# Editing a minibinder against a streptococcal disulfide protein

The target was redox-active disulfide protein 2 from Streptococcus.

Target sequence: MTSEKKSCRCKGNCCSKSKKQVTIISDHCFKILGTGDAECKALVTNLLEACKALQLLVSIAYVREAETIVLYGNPASPALLLDDELVSSGQVLSVEEIKEIILVNV

Starting minibinder: SPSSASEALQAVKKKMIKKLRKKVSLDIIIDFQLIFFDAQDEPKDPIEVLRAVKAKFEEKKEEADEEDAEDIEIIIEYLDEAIEELEELEN

This is the structural model for those sequences.
């Protein structure tokens, strides 16, 4: 089995920017519910790192309004929703955990 | 409540990402989403949030190579459009 990885990996000498962008575009939406504290920030960072590693573009929304959080069941902060379904609450998922959620559900 | 600040910002971001995904690289869009999230960390009105995001991209533009600078300029143009739209709603 042949792998054609790294066909051109110059530091801006012969390939300044890849024209072969393989971005997976998804209509799925993540929501992060929380007050914006350090745990919420860590979750957003890990989510974006997971999406970047998978070359995936999803919509990410940040919800901090208490009345809106109540409509989603007032889960423990930080909470992560995928397509308005709760997938995590009260914890900061790791990049690997989020990648698994994406691979199973997206 | 009539058009909460949070709802307005999420609508602007969603509209921009739909336009940006056709024109700029994924890496730049990921940076945009993170910078946008960080700008909402402080209690600011929507226009102040958009201006903070714009300022961060102006800094990144000065350090970026030519191709990234082109992508960043597109983001800055769309941010200016969004700011103008929100300013019109204030009147």
């Amino acid at each position: 089995m042949t792998s054609e990885k790294k066909s051109c990996r110059c530091k801006g000498n012969c390939c300044s920017k890849s024209k072969k962008q393989v971005t997976i575009i998804s209509d799925h939406c993540f929501k992060i519910l929380g007050t914006g504290d350090a745990e919420c920030k860590a979750l957003v960072t890990n989510l974006l790192e997971a999406c970047k590693a998978l070359q995936l573009l999803v919509s990410i929304a940040y919800v901090r309004e208490a009345e809106t959080i109540v409509l989603y069941g007032n889960p423990a902060s930080p909470a992560l929703l995928l397509d308005d379904e709760l997938v995590s609450s009260g914890q900061v998922l790791s990049v690997e955990e989020i990648k698994e959620i994406i691979l199973v559900n997206v | 409540s009539p058009s909460s600040a949070s709802e307005a910002l999420q609508a602007v971001k969603k509209k921009m990402i739909k336009k940006l995904r056709k024109k700029v690289s994924l890496d730049i869009i990921i940076d945009f989403q993170l910078i946008f999230f960080d700008a909402q960390d402080e209690p600011k009105d929507p226009i102040e949030v958009l201006r903070a995001v714009k300022a961060k991209f102006e800094e990144k533009k000065e350090e970026a190579d030519e191709e990234d600078a082109e992508d960043i300029e597109i983001i800055i143009e769309y941010l200016d459009e969004a700011i103008e739209e929100l300013e019109e709603l204030e009147n």

Nothing was measured in a lab: all structures and effects on binding are a model's predictions.

## 1. S6N/K13R/L26I/L34K

The mutant S6N/K13R/L26I/L34K had lower predicted affinity than its parent, the starting design. In the parent, S6 grazed target Y62 and E65, and K13 on helix 1 hydrogen-bonded to the backbone of target I60. On helix 2, L26 lay against target T23, Q55 and L57, and L34 against target L48. The mutant could not be placed reliably on the target, leaving the responsible edit unclear.

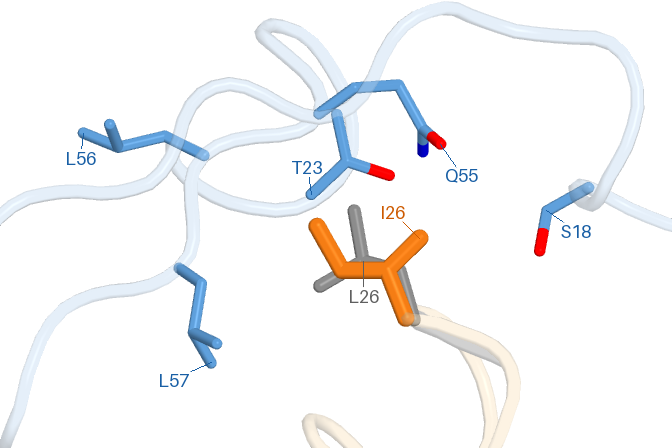
L26I near target T23, Q55 and L57, with the old side chain in gray, the new one in orange and target residues in blue. Throughout, dashed lines are the polar contacts of just the one model drawn; the text follows the consensus of the predictions, so the two can differ.

## 2. F37L

F37L made a far poorer predicted binder. The parent's phenylalanine, on helix 2, nestled against target K41, V44 and Y62, whereas the leucine version had no dependable binding mode. Leucine is also hydrophobic, so this patch probably needs the size and flat face of the ring.

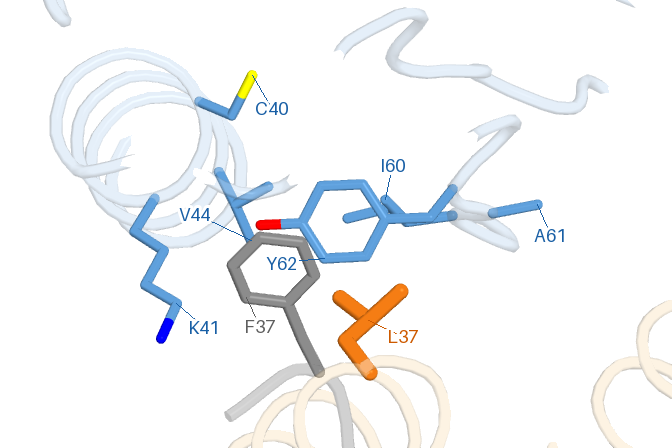
F37L among target K41, V44 and Y62.

## 3. K13R/I29L/F37L/E42D

With K13R/I29L/F37L/E42D, predicted affinity was far lower. Besides revisiting positions 13 and 37, it altered I29, which rested on target L57, and E42, which skimmed target R64. No convincing complex emerged. Losing the F37 ring could have been enough, so little can be concluded about the other edits.

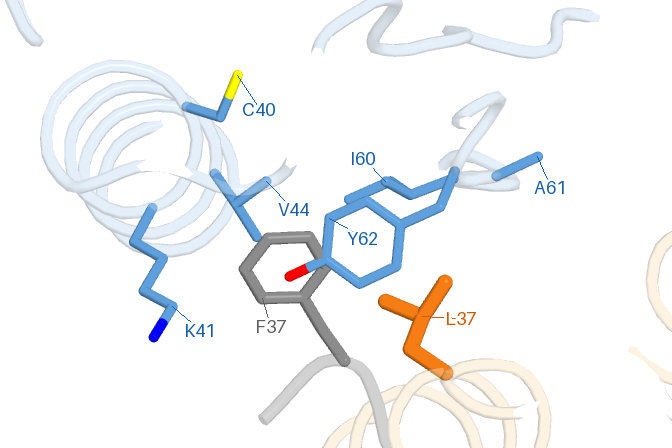
F37L with target C40, K41, V44 and Y62 nearby.

## 4. K13R/E42M

K13R/E42M was a much poorer predicted binder, and its position on the target was uncertain. Arginine kept the charge of K13, but its broader tip may fit differently against the backbone of target I60. Methionine removed a negative charge near target R64. Either edit, or both, could have done the damage.

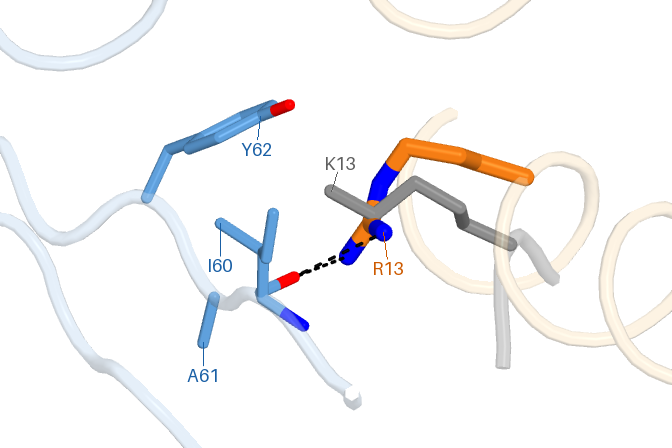
K13R beside target I60, A61 and Y62.

## 5. Q10P/V24A

Predicted affinity was much lower for Q10P/V24A. Q10, on helix 1, had leaned on target A61, while the loop residue V24 had no lasting target contact. The mutant yielded no trustworthy complex. Proline lacks the backbone NH that a helix relies on, which makes it the likelier cause, though it was not tried alone.

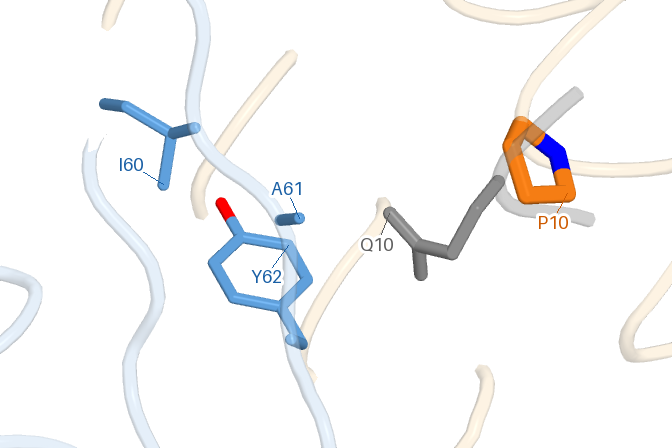
Q10P opposite target I60, A61 and Y62.

## 6. S1D/I30V

S1D/I30V left predicted affinity about the same, and the parent was kept. Position 1 stayed out of the interface. On helix 2, valine preserved the isoleucine's contact with target L48 and also met target K52. Nearby gains and losses may have cancelled: binder L34 reached target V44 and T45, for example, while binder L26 left target T23 and L57.

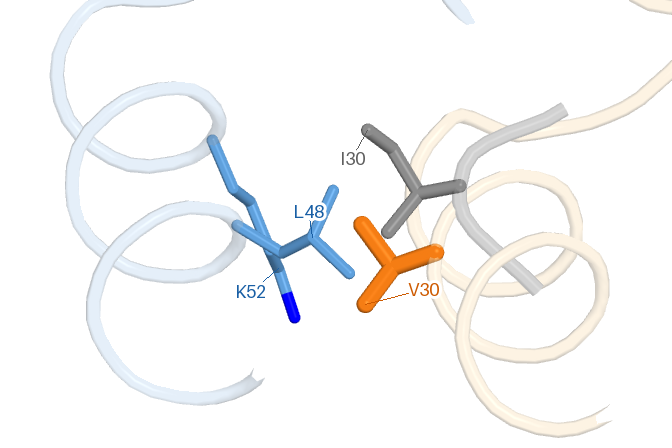
I30V next to target L48 and K52.

## 7. L26D/L34M/D68W

L26D/L34M/D68W gave a far poorer predicted binder, with no reliable placement. Aspartate put a charge where L26 had covered target T23, Q55 and L57, a plausible penalty beside a hydrophobic side chain. However, L34M also changed a residue touching target L48, and D68W added bulk to helix 4, away from the interface.

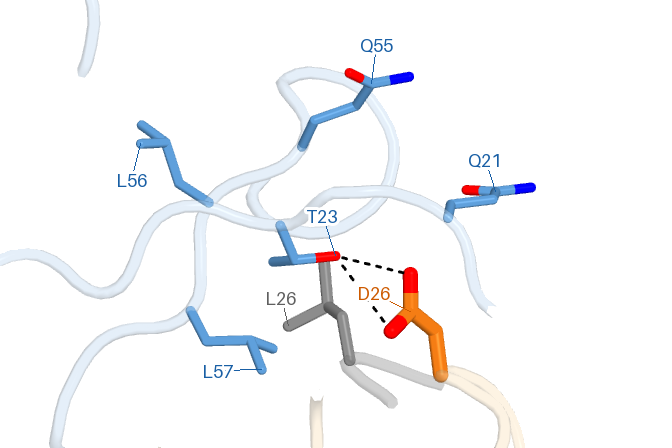
L26D facing target T23, Q55 and L57.

## 8. D41N

D41N had higher predicted affinity and became the parent. The aspartate, late in helix 2, had formed a salt bridge with target K41. Asparagine instead settled against target G36 and hydrogen-bonded to its backbone, while binder Q33 lost its bond to the backbone of target V58. A neutral amide can both donate and accept hydrogen bonds and is cheaper to remove from water than a carboxylate, which may explain why the trade paid off.

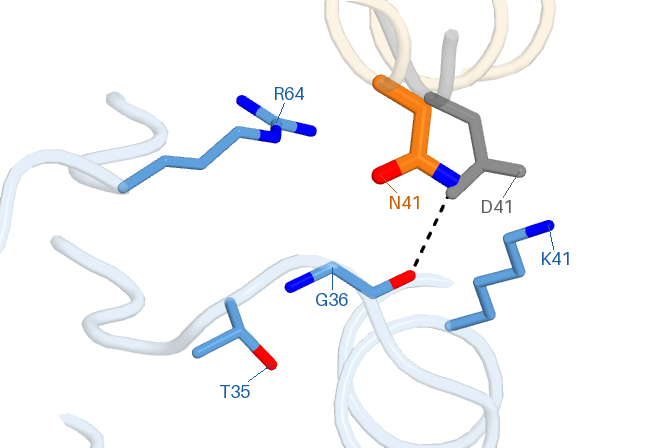
D41N near target G36, K41 and R64.

## 9. I17V/K44D

I17V/K44D was a better predicted binder, and both edits were carried forward. Valine maintained the helix 1 contact with target L57, and loop position 44 had no persistent partner before or after. The gains came elsewhere: binder Q10 hydrogen-bonded to the backbone of target Y62, and binder K13 came to rest against that tyrosine. The edited residues' own contacts do not explain the improvement.

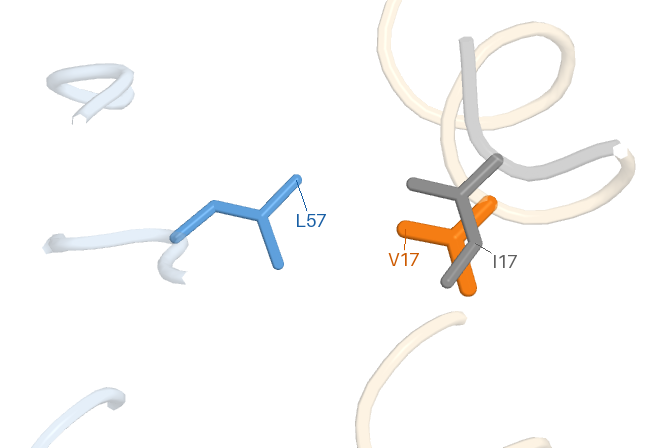
I17V alongside target L57.

## 10. K13Y

K13Y lowered predicted affinity. Lysine had bonded to the backbone of target I60 and lain along target Y62, but tyrosine only brushed I60, and the binder shifted. Binder D44 gained a salt bridge with target R64, while binder D27 lost one with target K52, and binder Q10 and Q33 lost hydrogen bonds to target Y62. The rigid ring may have been awkward to fit against this strand.

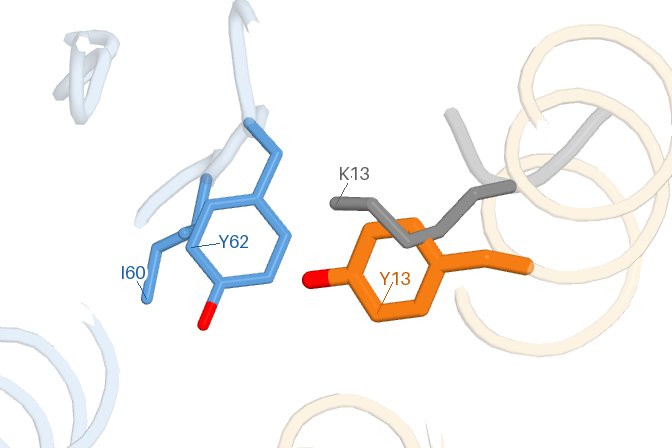
K13Y beside target I60 and Y62.

## 11. K13T

K13T produced a poorer predicted binder. Threonine made no lasting contact where lysine had engaged target I60 and Y62, and binder Q10 came away from target A61. Binder F36 picked up target Y62, evidently without making up the difference. Threonine was probably too short to reach the strand.

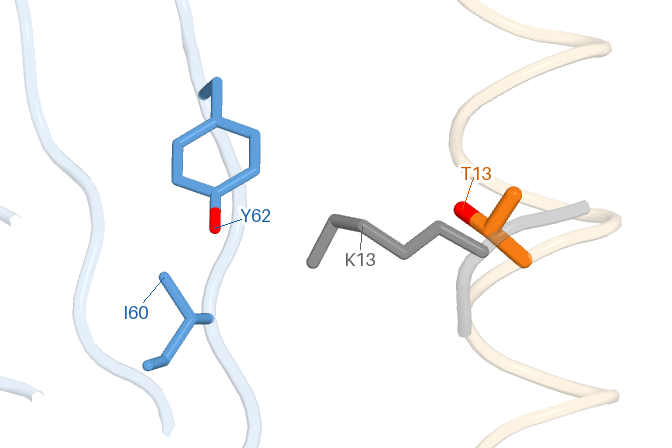
K13T across from target I60 and Y62.

## 12. Q40E/N41G/D71Q

For Q40E/N41G/D71Q, predicted affinity was far lower. Binder Q40 and N41 had both hydrogen-bonded to target R64, and N41 also held the backbone of target G36. Their replacements only grazed R64, despite the glutamate's complementary charge. Position 71, on helix 4, stayed clear of the target. The loosened end of helix 2 is the likely cause, though the edits cannot be separated.

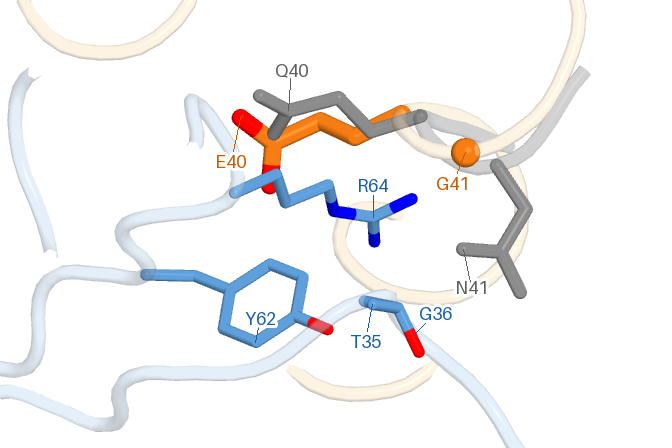
Q40E/N41G near target G36, Y62 and R64.

## 13. I30L/D38E

I30L/D38E was a poorer predicted binder. Both helix 2 edits looked harmless locally: leucine kept target L48 and added C51 and K52, and glutamate retained the aspartate's salt bridge with target K41. Binder F37, however, lost its contact and backbone hydrogen bond with target R64. The longer acid may have nudged its neighbour, but that remains a guess.

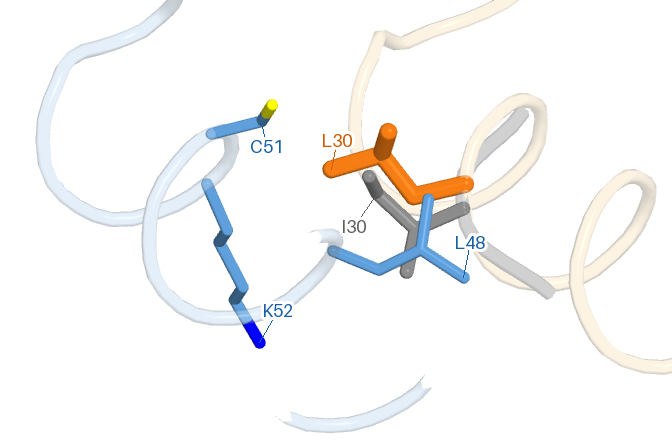
I30L among target L48, C51 and K52.

## 14. K13R/V24T/D27E

K13R/V24T/D27E had much lower predicted affinity. Arginine still bonded to the backbone of target I60, position 24 still skimmed target K20, and glutamate kept the salt bridge from position 27 to target K52. These contacts do not account for so large a drop.

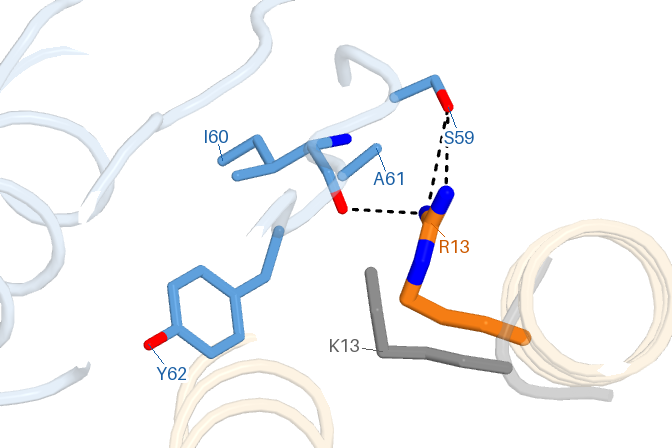
K13R along the target strand from S59 to Y62.

## 15. Q10E/I30L/P43E

Predicted affinity was higher with Q10E/I30L/P43E, which became the parent. E10 preserved the glutamine's contacts with target A61 and Y62, including the backbone hydrogen bond. Position 30 moved from target L48 to K52, and E43 brought a negative charge within light contact of target R64. Binder Q33 gained target I60, and binder Q40 and N41 engaged target Y62 as K13 and Q33 lost contacts there. I30L had also appeared in a losing mutant, so the credit belongs to the combination.

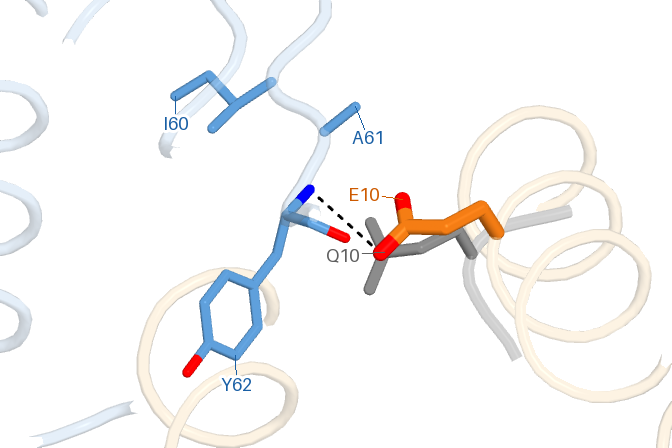
Q10E next to target I60, A61 and Y62.

## 16. D38S

D38S made a poorer predicted binder. Aspartate had formed a salt bridge from helix 2 to target K41, and the small, neutral serine found no stable partner. Binder L30 gained target C51 and binder Q33 bonded to the backbone of target I60, but the charge pair apparently mattered more in this parent.

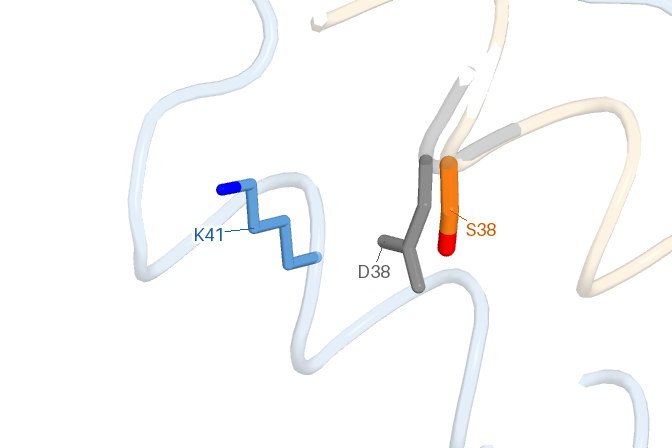
D38S opposite target K41.

## 17. S4T/K13I/L34K/D65S

S4T/K13I/L34K/D65S was a better predicted binder and was kept. Isoleucine replaced the lysine's hydrogen bond to target I60 with nonpolar contact. K34 still lay against target L48, presumably through its hydrocarbon stem. T4 brushed target E65 and T68, and binder S65 remained outside the interface.

Along helix 1, S6 met target V63, K14 met target C29, and E10 exchanged target Y62 for a salt bridge with target K31. Binder D38 lost its bridge to target K41. A better-seated helix 1 may explain the gain, although no edit was isolated.

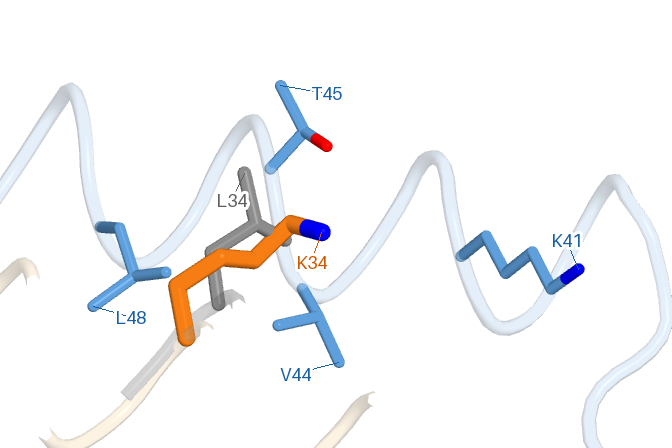
L34K near target V44, T45 and L48.

## The final design

Mutant 17 was the best overall, with far higher predicted affinity than the start. It carried S4T/Q10E/K13I/I17V/I30L/L34K/D41N/P43E/K44D/D65S.

Final sequence: SPSTASEALEAVIKKMVKKLRKKVSLDIILDFQKIFFDAQNEEDDPIEVLRAVKAKFEEKKEEASEEDAEDIEIIIEYLDEAIEELEELEN

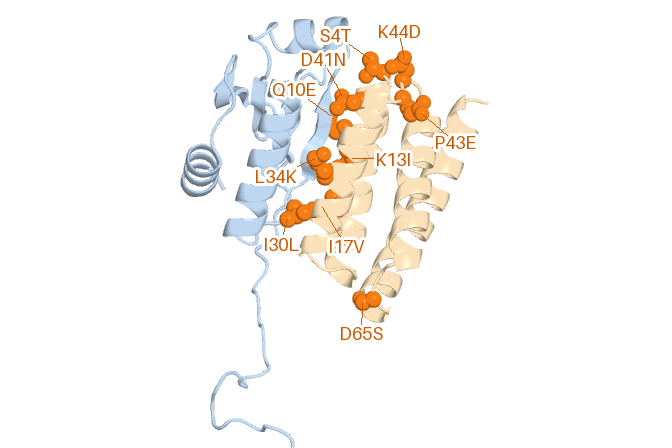
The final complex, with the target in pale blue, the binder in pale orange and side chains that differ from the start as orange spheres.

## What this target wants from a binder

The predictions favor an aromatic ring at binder position 37, where phenylalanine sat among target C40, K41, V44 and Y62. Aliphatic side chains extended that interface: binder V17, L26 and I29 gathered around target L57, and binder L30 covered target L48, C51 and K52. Position 34 reached target L48 as either leucine or lysine.

They also favor neutral amides on helix 2. In the final design, Q33 bonded to the backbone of target V58 and I60, and Q40 and N41 bonded to target Y62. D41N was the only edit shown to raise predicted affinity by itself. Complementary charges surrounded these contacts, with binder E10, R21, D27 and D44 pairing with target K31, D27, K52 and R64, respectively. Aspartate beat serine at position 38, although its salt bridge did not survive into the final design.

Position 13 seems to need a side chain that fits against target I60, as lysine and isoleucine did. Tyrosine and threonine each lowered predicted affinity, and every mutant with arginine there fared worse, though K13R was never tried alone. The predictions also argue against leucine at 37 and, less directly because these came with other edits, against proline in helix 1, aspartate at 26, and replacing the amides at 40 and 41 together.